# Substitutions in a nanobody against a GIY-YIG nuclease family protein

Target, a GIY-YIG nuclease family protein from Ramlibacter sp. WS9: MASVTPYWLYLLECEGGVYYAGIALDVEQRFFQHVFGLGAKFTRSRPPLRVLAAREYLSKGDALRAELRLKALPRSSKLGFFEVEAKTRLA

Starting nanobody (VHH): QVQLQESGGGLVQPGGSLRLSCAASGSSISTIDVGWYRQAPGKQRELVAAIRTDGSAIYADSVKGRFTISRDNAKNTVYLQMNSLKPEDTAVYYCTALETSILYVYWGQGTQVTVSS

A model of the two together, with the target as the first chain:
Amino acid sequence: MASVTPYWLYLLECEGGVYYAGIALDVEQRFFQHVFGLGAKFTRSRPPLRVLAAREYLSKGDALRAELRLKALPRSSKLGFFEVEAKTRLA
Amino acid sequence: QVQLQESGGGLVQPGGSLRLSCAASGSSISTIDVGWYRQAPGKQRELVAAIRTDGSAIYADSVKGRFTISRDNAKNTVYLQMNSLKPEDTAVYYCTALETSILYVYWGQGTQVTVSS
């Protein structure tokens, strides 16, 4: 059986009510980096307040494709994305 | 809910030292990553230092070798020892806590540090 490294897609609430999306192997570790100024340039200027949602994917590629779809959505639809993406990824 | 109380700020001469304290209540700091930010007038706030629950610490380049962050779980308090202070260290210092069990962030009200000759 081939070994697969799961990746997480996550959505943050940041200062000013804005959202930030990303992928990570470990959401807690990545959130720490965002909170303490080691994350993306966006979150250094708008510190995060909490993780709103996270979803595990079977691979980095799957998570990246999901991130693309999430980022294309308007803010009002982003939380709903995580409910729609609840389907099993295995056939 | 976590509440944070900063103390230890004040007026000090260049080359002097201060120790800031961040006392937490509402949860044990054994599950909380704690950091210090500072903001000088007219500037963006910046990370100074942070300490994780496992004791590992990070520092801004501008303070490495001069500042030390530490935690005392028994007193539920995180400290920032500031040595060799410079006028450019003048700022309001904010304690920031990440409660790792719920991935939620708390901010203190800030304490003023003024370094002047």
């Amino acid at each position: 059986m081939a070994s697969v490294t799961p990746y997480w897609l996550y959505l943050l609430e940041c200062e000013g009510g804005v959202y930030y999306a990303g992928i990570a192997l470990d959401v807690e570790q990545r959130f720490f980096q965002h909170v303490f100024g080691l994350g993306a340039k966006f979150t250094r200027s708008r510190p995060p307040l909490r993780v709103l949602a996270a979803r595990e994917y079977l691979s980095k590629g799957d998570a990246l494709r999901a991130e693309l779809r999430l980022k294309a959505l308007p803010r009002s639809s982003k939380l709903g994305f995580f409910e729609v993406e609840a389907k099993t990824r295995l056939a | 809910q976590v509440q944070l109380q900063e103390s230890g700020g004040g007026l000090v001469q260049p080359g002097g030292s201060l120790r800031l304290s961040c006392a937490a209540s509402g949860s044990s700091i054994s599950t909380i990553d704690v950091g210090w930010y500072r903001q000088a007038p007219g500037k963006q706030r910046e990370l100074v230092a942070a300490i994780r629950t496992d004791g590992s610490a990070i520092y801004a380049d501008s303070v490495k070798g001069r500042f030390t962050i530490s935690r005392d779980n028994a007193k539920n308090t995180v400290y920032l020892q500031m040595n060799s202070l410079k006028p450019e260290d003048t700022a309001v210092y904010y304690c920031t806590a990440l409660e790792t069990s719920i991935l939620y962030v708390y901010w203190g009200q800030g304490t003023q540090v003024t370094v002047s000759s």

The site centers on a target helix whose Phe31, Phe32, Val35 and Phe36 form a hydrophobic patch, with Glu28 and Gln29 at one end. Alongside runs the target strand Leu49–Val51, which pairs with the binder's CDR3 backbone. Numbering is sequential along each chain and follows no antibody scheme.

All structures and binding changes are computed, and none is confirmed by measurement. Each trial modifies the incumbent, the best design so far, and substitutions carry forward only where stated.

## 1. Y104F

Binder Tyr104 rests against target Arg50. With Y104F, the nanobody is predicted to grip the target about as well as before. Phenylalanine keeps the contact, suggesting that the hydroxyl adds little.

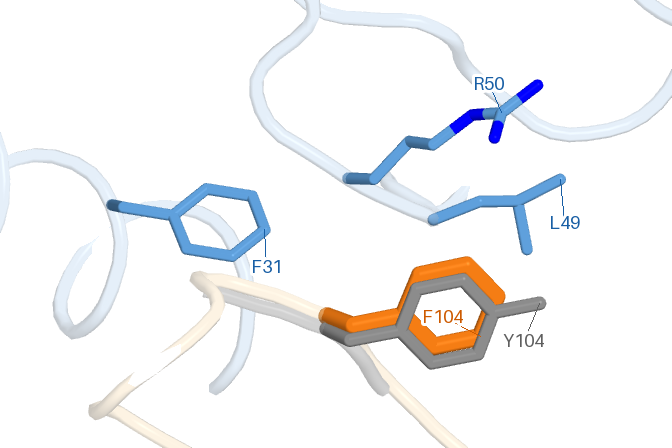
Y104F near target Phe31, Leu49 and Arg50, with the old side chain gray, the new one orange and target residues blue. Here and below, any dashes link polar atoms that lie close in one sampled model; the text goes by what most predictions agree on, which may be fewer bonds.

## 2. L103I

Binder Leu103, in CDR3, touches target Glu28, Phe31 and Val51 and shares a backbone hydrogen bond with the last. With L103I, predicted binding comes out weaker than for the incumbent. No reliable pose emerges, but branching closer to the backbone may fit less well here.

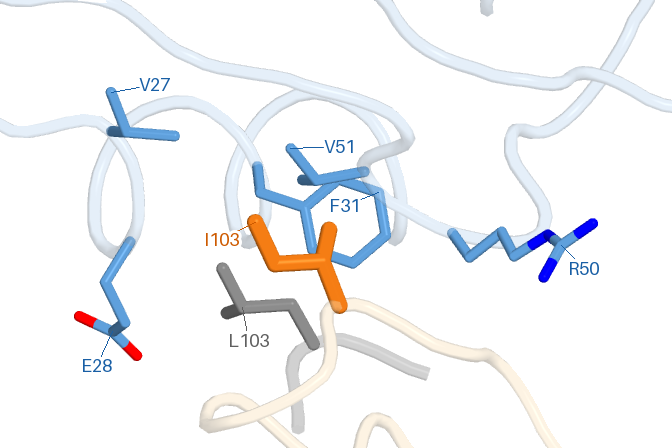
L103I overlaid on the incumbent's pose, near target Glu28, Phe31 and Val51.

## 3. R52Y+L103W

Binder Arg52, in CDR2, hydrogen-bonds to target Gln29 and lies against target Phe32, while binder Leu103 bridges helix and strand. R52Y+L103W is probably a worse binder, according to the prediction. Its placement is uncertain, and either lost polar bonding or added aromatic bulk could be responsible.

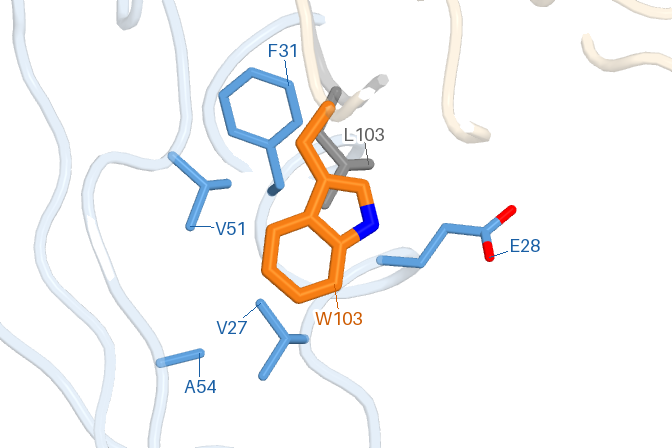
L103W near target Glu28, Phe31 and Val51.

## 4. L103R+V105I

Like Leu103, binder Val105 pairs with the target strand, bonding to the backbone of target Leu49 and touching target Phe31 and Val35. Variant L103R+V105I is modelled as a compromised binder. Its contacts are unresolved. A charge beside the hydrophobic patch could be costly, although neither substitution is isolated.

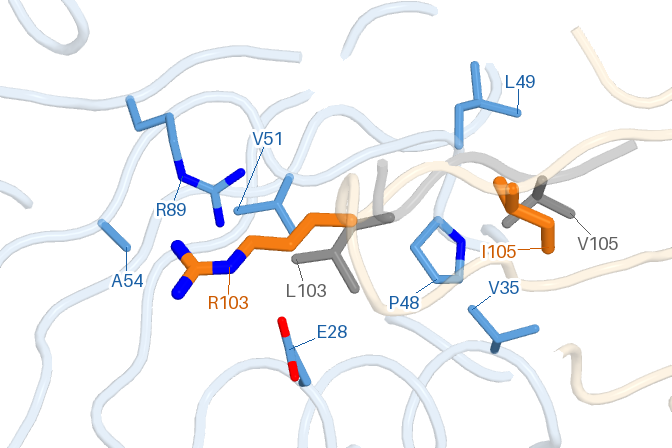
L103R+V105I near target Glu28, Val35, Leu49 and Val51.

## 5. I58F+L103G

Binder Ile58, in CDR2, meets target Phe32 and Leu38, and binder Leu103 covers target Phe31 and Val51. With I58F+L103G, the nanobody is expected to grip less well. It has no dependable pose. Glycine removes a packing side chain and may loosen CDR3, but the new phenylalanine could also contribute.

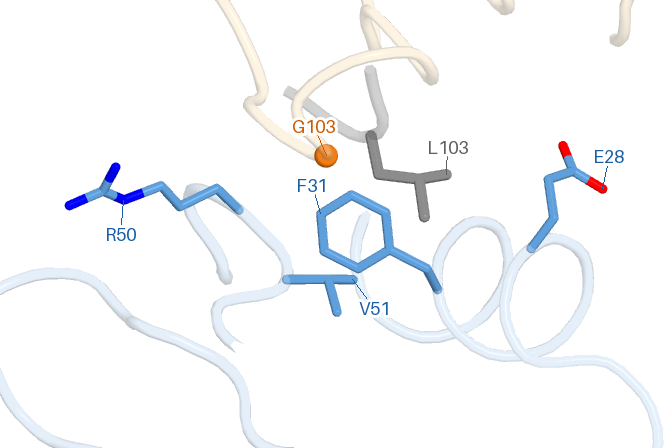
L103G overlaid on the incumbent's pose, near target Glu28, Phe31 and Val51.

## 6. G35R+I58F

Binder Gly35, in CDR1, grazes target Phe36, while binder Ile58 adjoins target Phe32 and Leu38. With G35R+I58F, computed binding is weaker than the incumbent's. The geometry is unsettled. Arginine may lack room where glycine sat, though its effect cannot be separated from that of I58F.

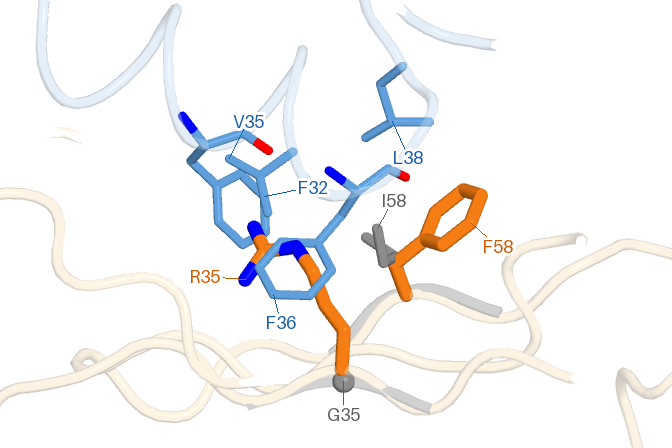
G35R+I58F overlaid on the incumbent's pose, near target Phe32, Phe36 and Leu38.

## 7. D33W

Binder Asp33, in CDR1, lies against target Phe32 and Phe36. The prediction marks D33W as a probable loss in binding. No trustworthy contacts emerge, but tryptophan may be too large for this position despite its aromatic neighbors.

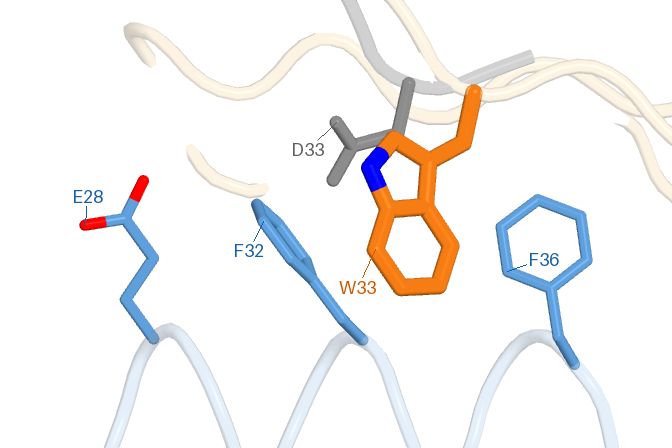
D33W near target Glu28, Phe32 and Phe36.

## 8. L98I+Y104Q

In the binder's CDR3, Leu98 sits on target Phe31, Phe32 and Phe36, and Tyr104 on target Arg50. Variant L98I+Y104Q is modelled as a greatly improved binder and becomes the incumbent.

Ile98 keeps those phenylalanines and also reaches target Val35, while Gln104 retains target Arg50. Elsewhere, binder Ala50 gains contact with target Phe32, and binder Arg52 loses its hydrogen bond to target Gln29. Isoleucine may match the patch more closely, but the gain belongs to the pair.

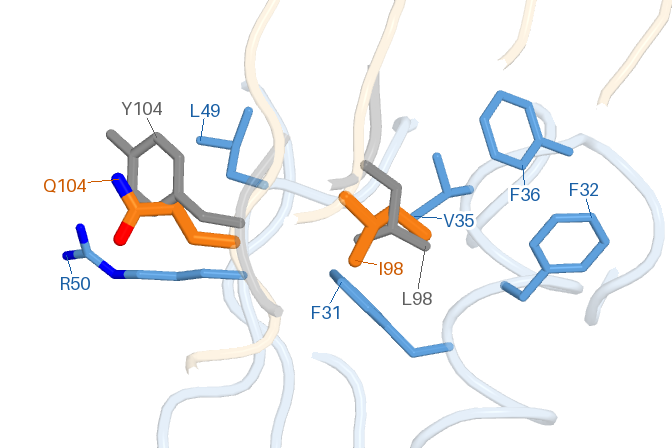
L98I+Y104Q near target Phe31, Phe32, Val35, Phe36 and Arg50.

## 9. I98V

Binder Ile98 spans target Phe31, Phe32, Val35 and Phe36. With I98V, the nanobody is predicted to hold the target less tightly. Valine loses target Phe32 while keeping the rest, which suggests that isoleucine's extra carbon provides useful reach.

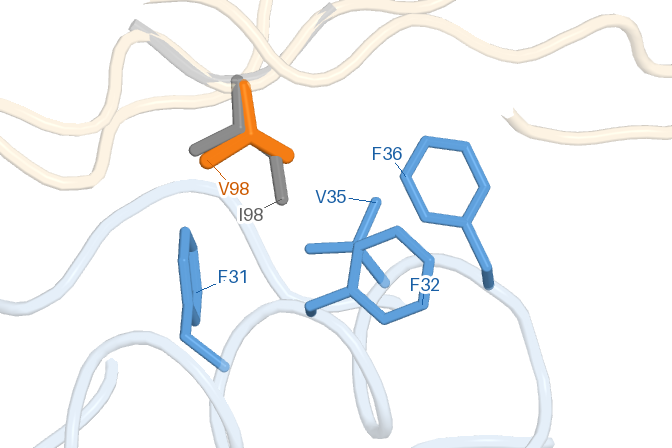
I98V near target Phe31, Phe32, Val35 and Phe36.

## 10. G35W

Binder Gly35 makes only glancing contact with target Phe36. With G35W, predicted binding comes out far weaker than for the incumbent. The variant cannot be placed reliably, perhaps because the indole takes space that the target's ring needs.

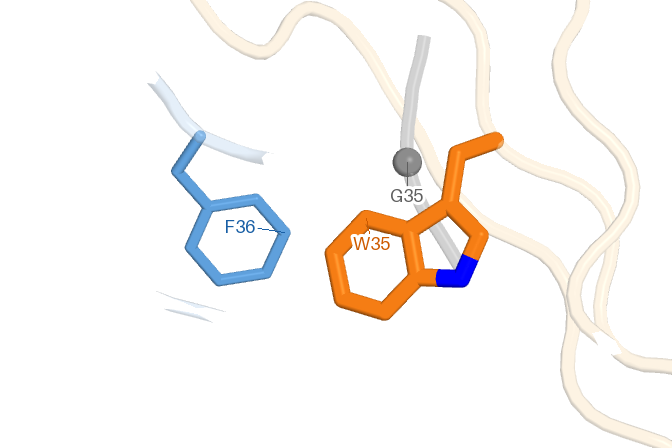
G35W beside target Phe36.

## 11. T100F+L103F

Binder Thr100, in CDR3, brushes target Glu28, and binder Leu103 nestles among target Glu28, Phe31 and Val51. By prediction, T100F+L103F is probably a much worse binder. Its pose is undetermined, and either new ring might crowd this end of the helix.

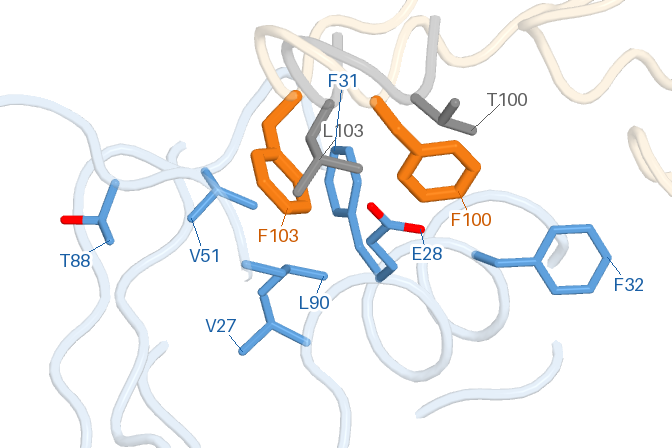
T100F+L103F near target Glu28, Phe31, Phe32 and Val51.

## 12. G35S

G35S adds a small polar side chain where binder Gly35 skims target Phe36. The variant is modelled as a severely compromised binder, with no clear pose. Since serine fares badly as well as tryptophan, the position may have no room for a side chain.

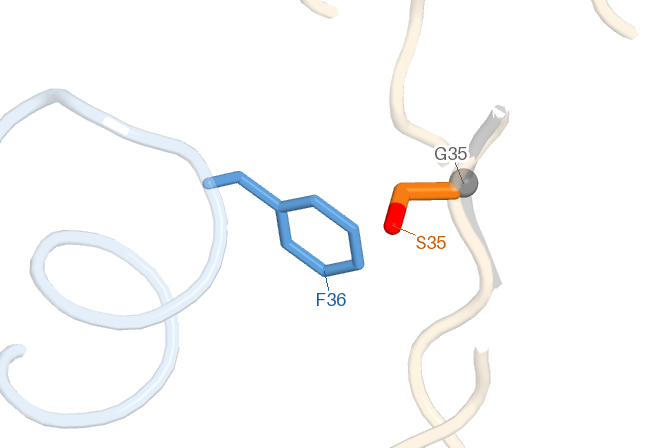
G35S overlaid on the incumbent's pose, beside target Phe36.

## 13. R52S+T96M

Binder Arg52 now leans on target Gln29 and Phe32, and binder Thr96, in CDR3, on target Phe36. With R52S+T96M, the expected grip is far worse. The new contacts are unknown. Serine may be too short to replace arginine, methionine may crowd target Phe36, or both.

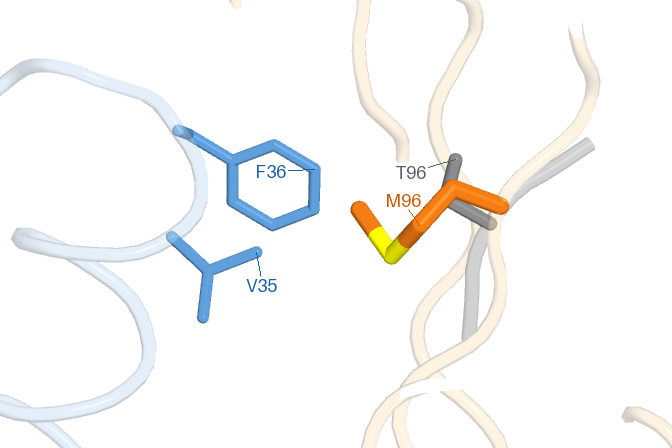
T96M near target Val35 and Phe36.

## 14. R52Y

Binder Arg52 extends along target Gln29 and Phe32. With R52Y alone, computed binding falls far below the incumbent's. No convincing pose results, but a rigid ring plausibly cannot reproduce arginine's flexible stem and polar tip.

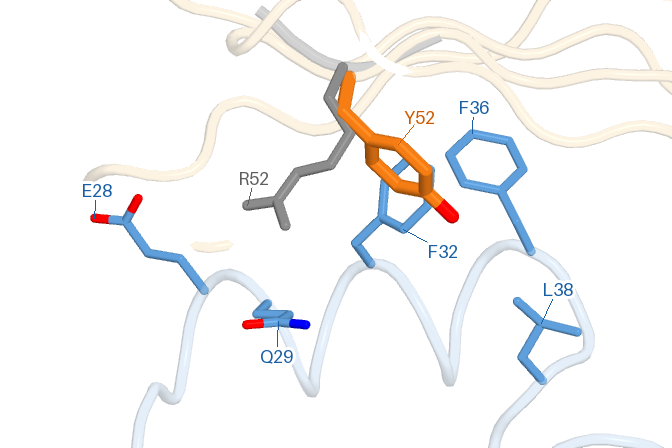
R52Y overlaid on the incumbent's pose, near target Gln29 and Phe32.

## 15. D33H

In the incumbent, binder Asp33 touches target Phe32. The prediction makes D33H probably a better binder, and it becomes the incumbent, retaining L98I+Y104Q.

His33 keeps that contact and hydrogen-bonds to target Glu28, while binder Arg52 regains its bond to target Gln29. Replacing a negative charge near the glutamate with a compact hydrogen-bond donor likely explains the gain.

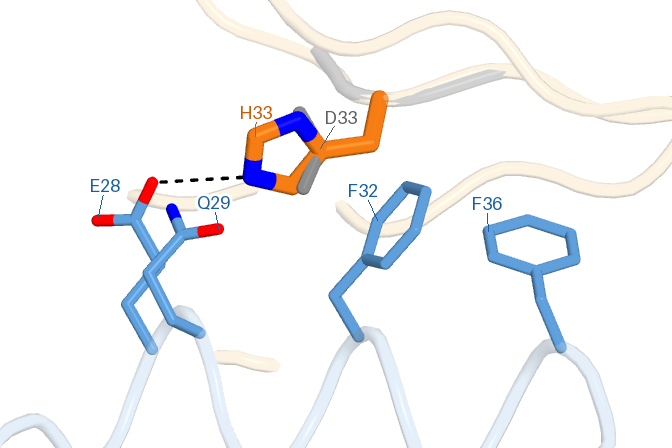
D33H near target Glu28, Gln29 and Phe32.

## 16. A50S+L103N

Binder Ala50, in CDR2, abuts target Phe32 and Phe36, and binder Leu103 lies over target Phe31 and Val51. Variant A50S+L103N is modelled as a much poorer binder. Its arrangement is unclear, but both substitutions bring polar groups to largely nonpolar surfaces, where shedding water may go uncompensated.

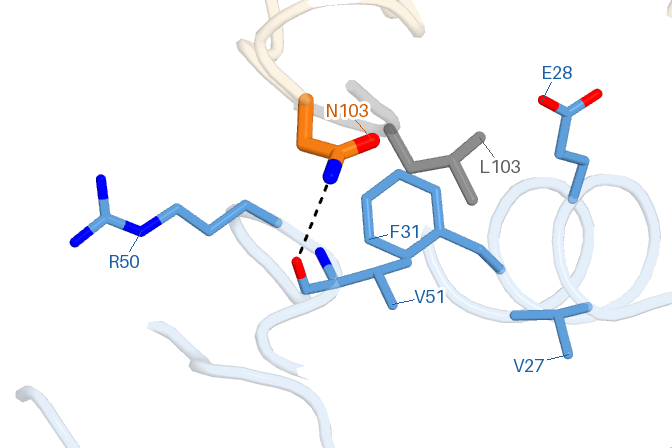
L103N near target Glu28, Phe31 and Val51.

## 17. R52W+L103W

Binder Arg52 bonds to target Gln29 beside target Phe32, while binder Leu103 contacts both helix and strand. With R52W+L103W, the nanobody is predicted to grip far less well. No pose is secure. Tryptophan may be too bulky at either position.

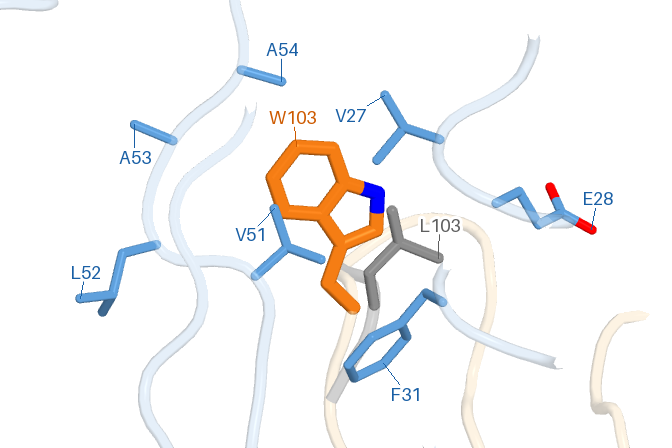
L103W overlaid on the incumbent's pose, near target Glu28, Phe31 and Val51.

## 18. I102P+L103I

Binder Ile102, in CDR3, only just reaches target Val51, the backbone partner of binder Leu103. With I102P+L103I, predicted binding comes out weaker than for the incumbent.

Pro102 makes no persistent target contact. Ile103 preserves leucine's contacts, including the backbone bond, and adds target Val27. These contacts do not readily explain the loss, although L103I is also unfavorable alone and proline may constrain the loop.

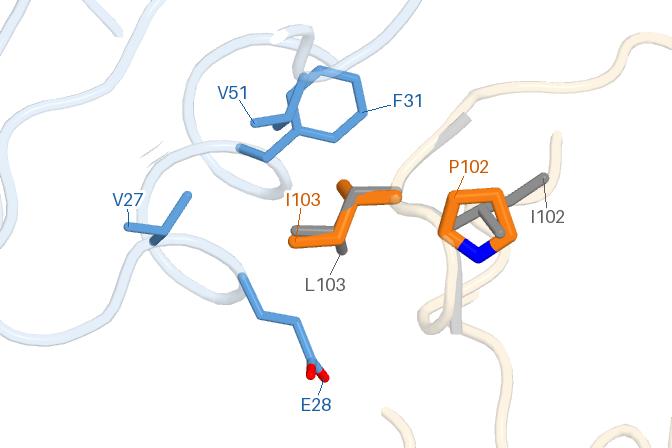
I102P+L103I near target Val27, Glu28, Phe31 and Val51.

## 19. A50I

The methyl group of binder Ala50 meets target Phe32 and Phe36. A50I is probably a far worse binder, as computed. Its contacts cannot be assigned, but the space beside these rings may be too tight for a larger hydrophobic group.

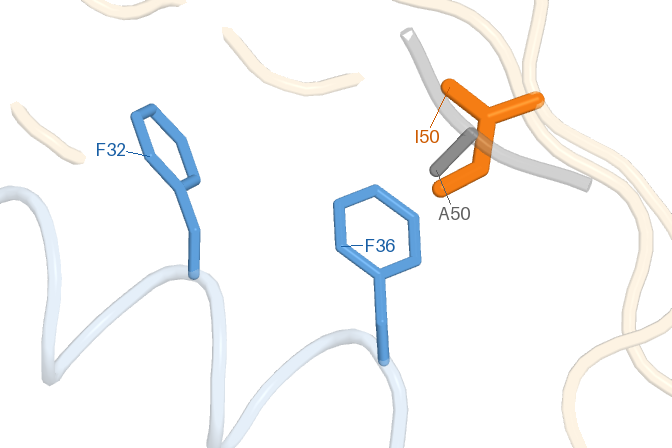
A50I near target Phe32 and Phe36.

## The best design

The last incumbent carries D33H+L98I+Y104Q: QVQLQESGGGLVQPGGSLRLSCAASGSSISTIHVGWYRQAPGKQRELVAAIRTDGSAIYADSVKGRFTISRDNAKNTVYLQMNSLKPEDTAVYYCTAIETSILQVYWGQGTQVTVSS

It is predicted to bind far better than the starting nanobody, and its modelled interface is moderately confident.

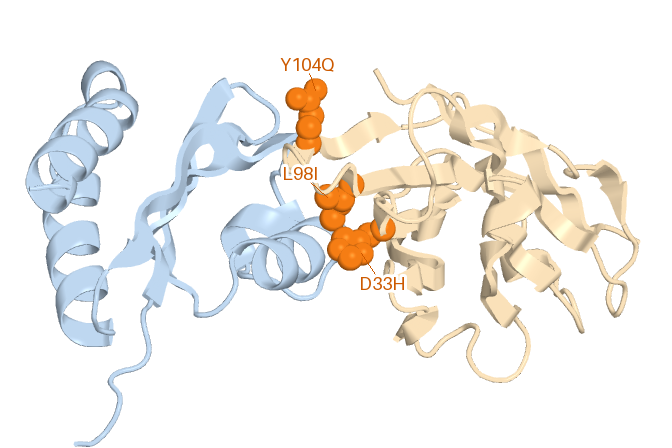
The final complex, with the target pale blue, the binder pale orange and the side chains of D33H+L98I+Y104Q as orange spheres.

## What this target wants from a binder

The predictions favor closely fitted aliphatic side chains over the target's hydrophobic helix. Binder Ile98 spans the patch, where valine appears too short. Binder Leu103 and Val105 combine packing with backbone bonds to the target strand. Every variant replacing Leu103 fares worse, although only isoleucine is tested alone. Binder position 104 is more permissive, with tyrosine, phenylalanine and glutamine all contacting target Arg50.

Around target Phe36, the predictions favor small binder residues: Gly35, Ala50 and, on weaker evidence, Thr96. At the helix's polar end, they favor hydrogen-bond donors, with binder His33 facing target Glu28 and binder Arg52 facing target Gln29.

Binder Ile58 adds packing against target Phe32 and Leu38. The binder's framework supplies contacts that no trial tests: Tyr37 bonds to the backbone of target Val35, Arg45 forms a salt bridge with target Glu15, and Leu47 meets target Phe36.

The predictions argue against adding a side chain at binder position 35, enlarging Ala50, placing tryptophan at 33, or exchanging Arg52 or Leu103 for an aromatic ring. Although this site is rich in phenylalanine, it appears to reward close fit over added hydrophobic bulk.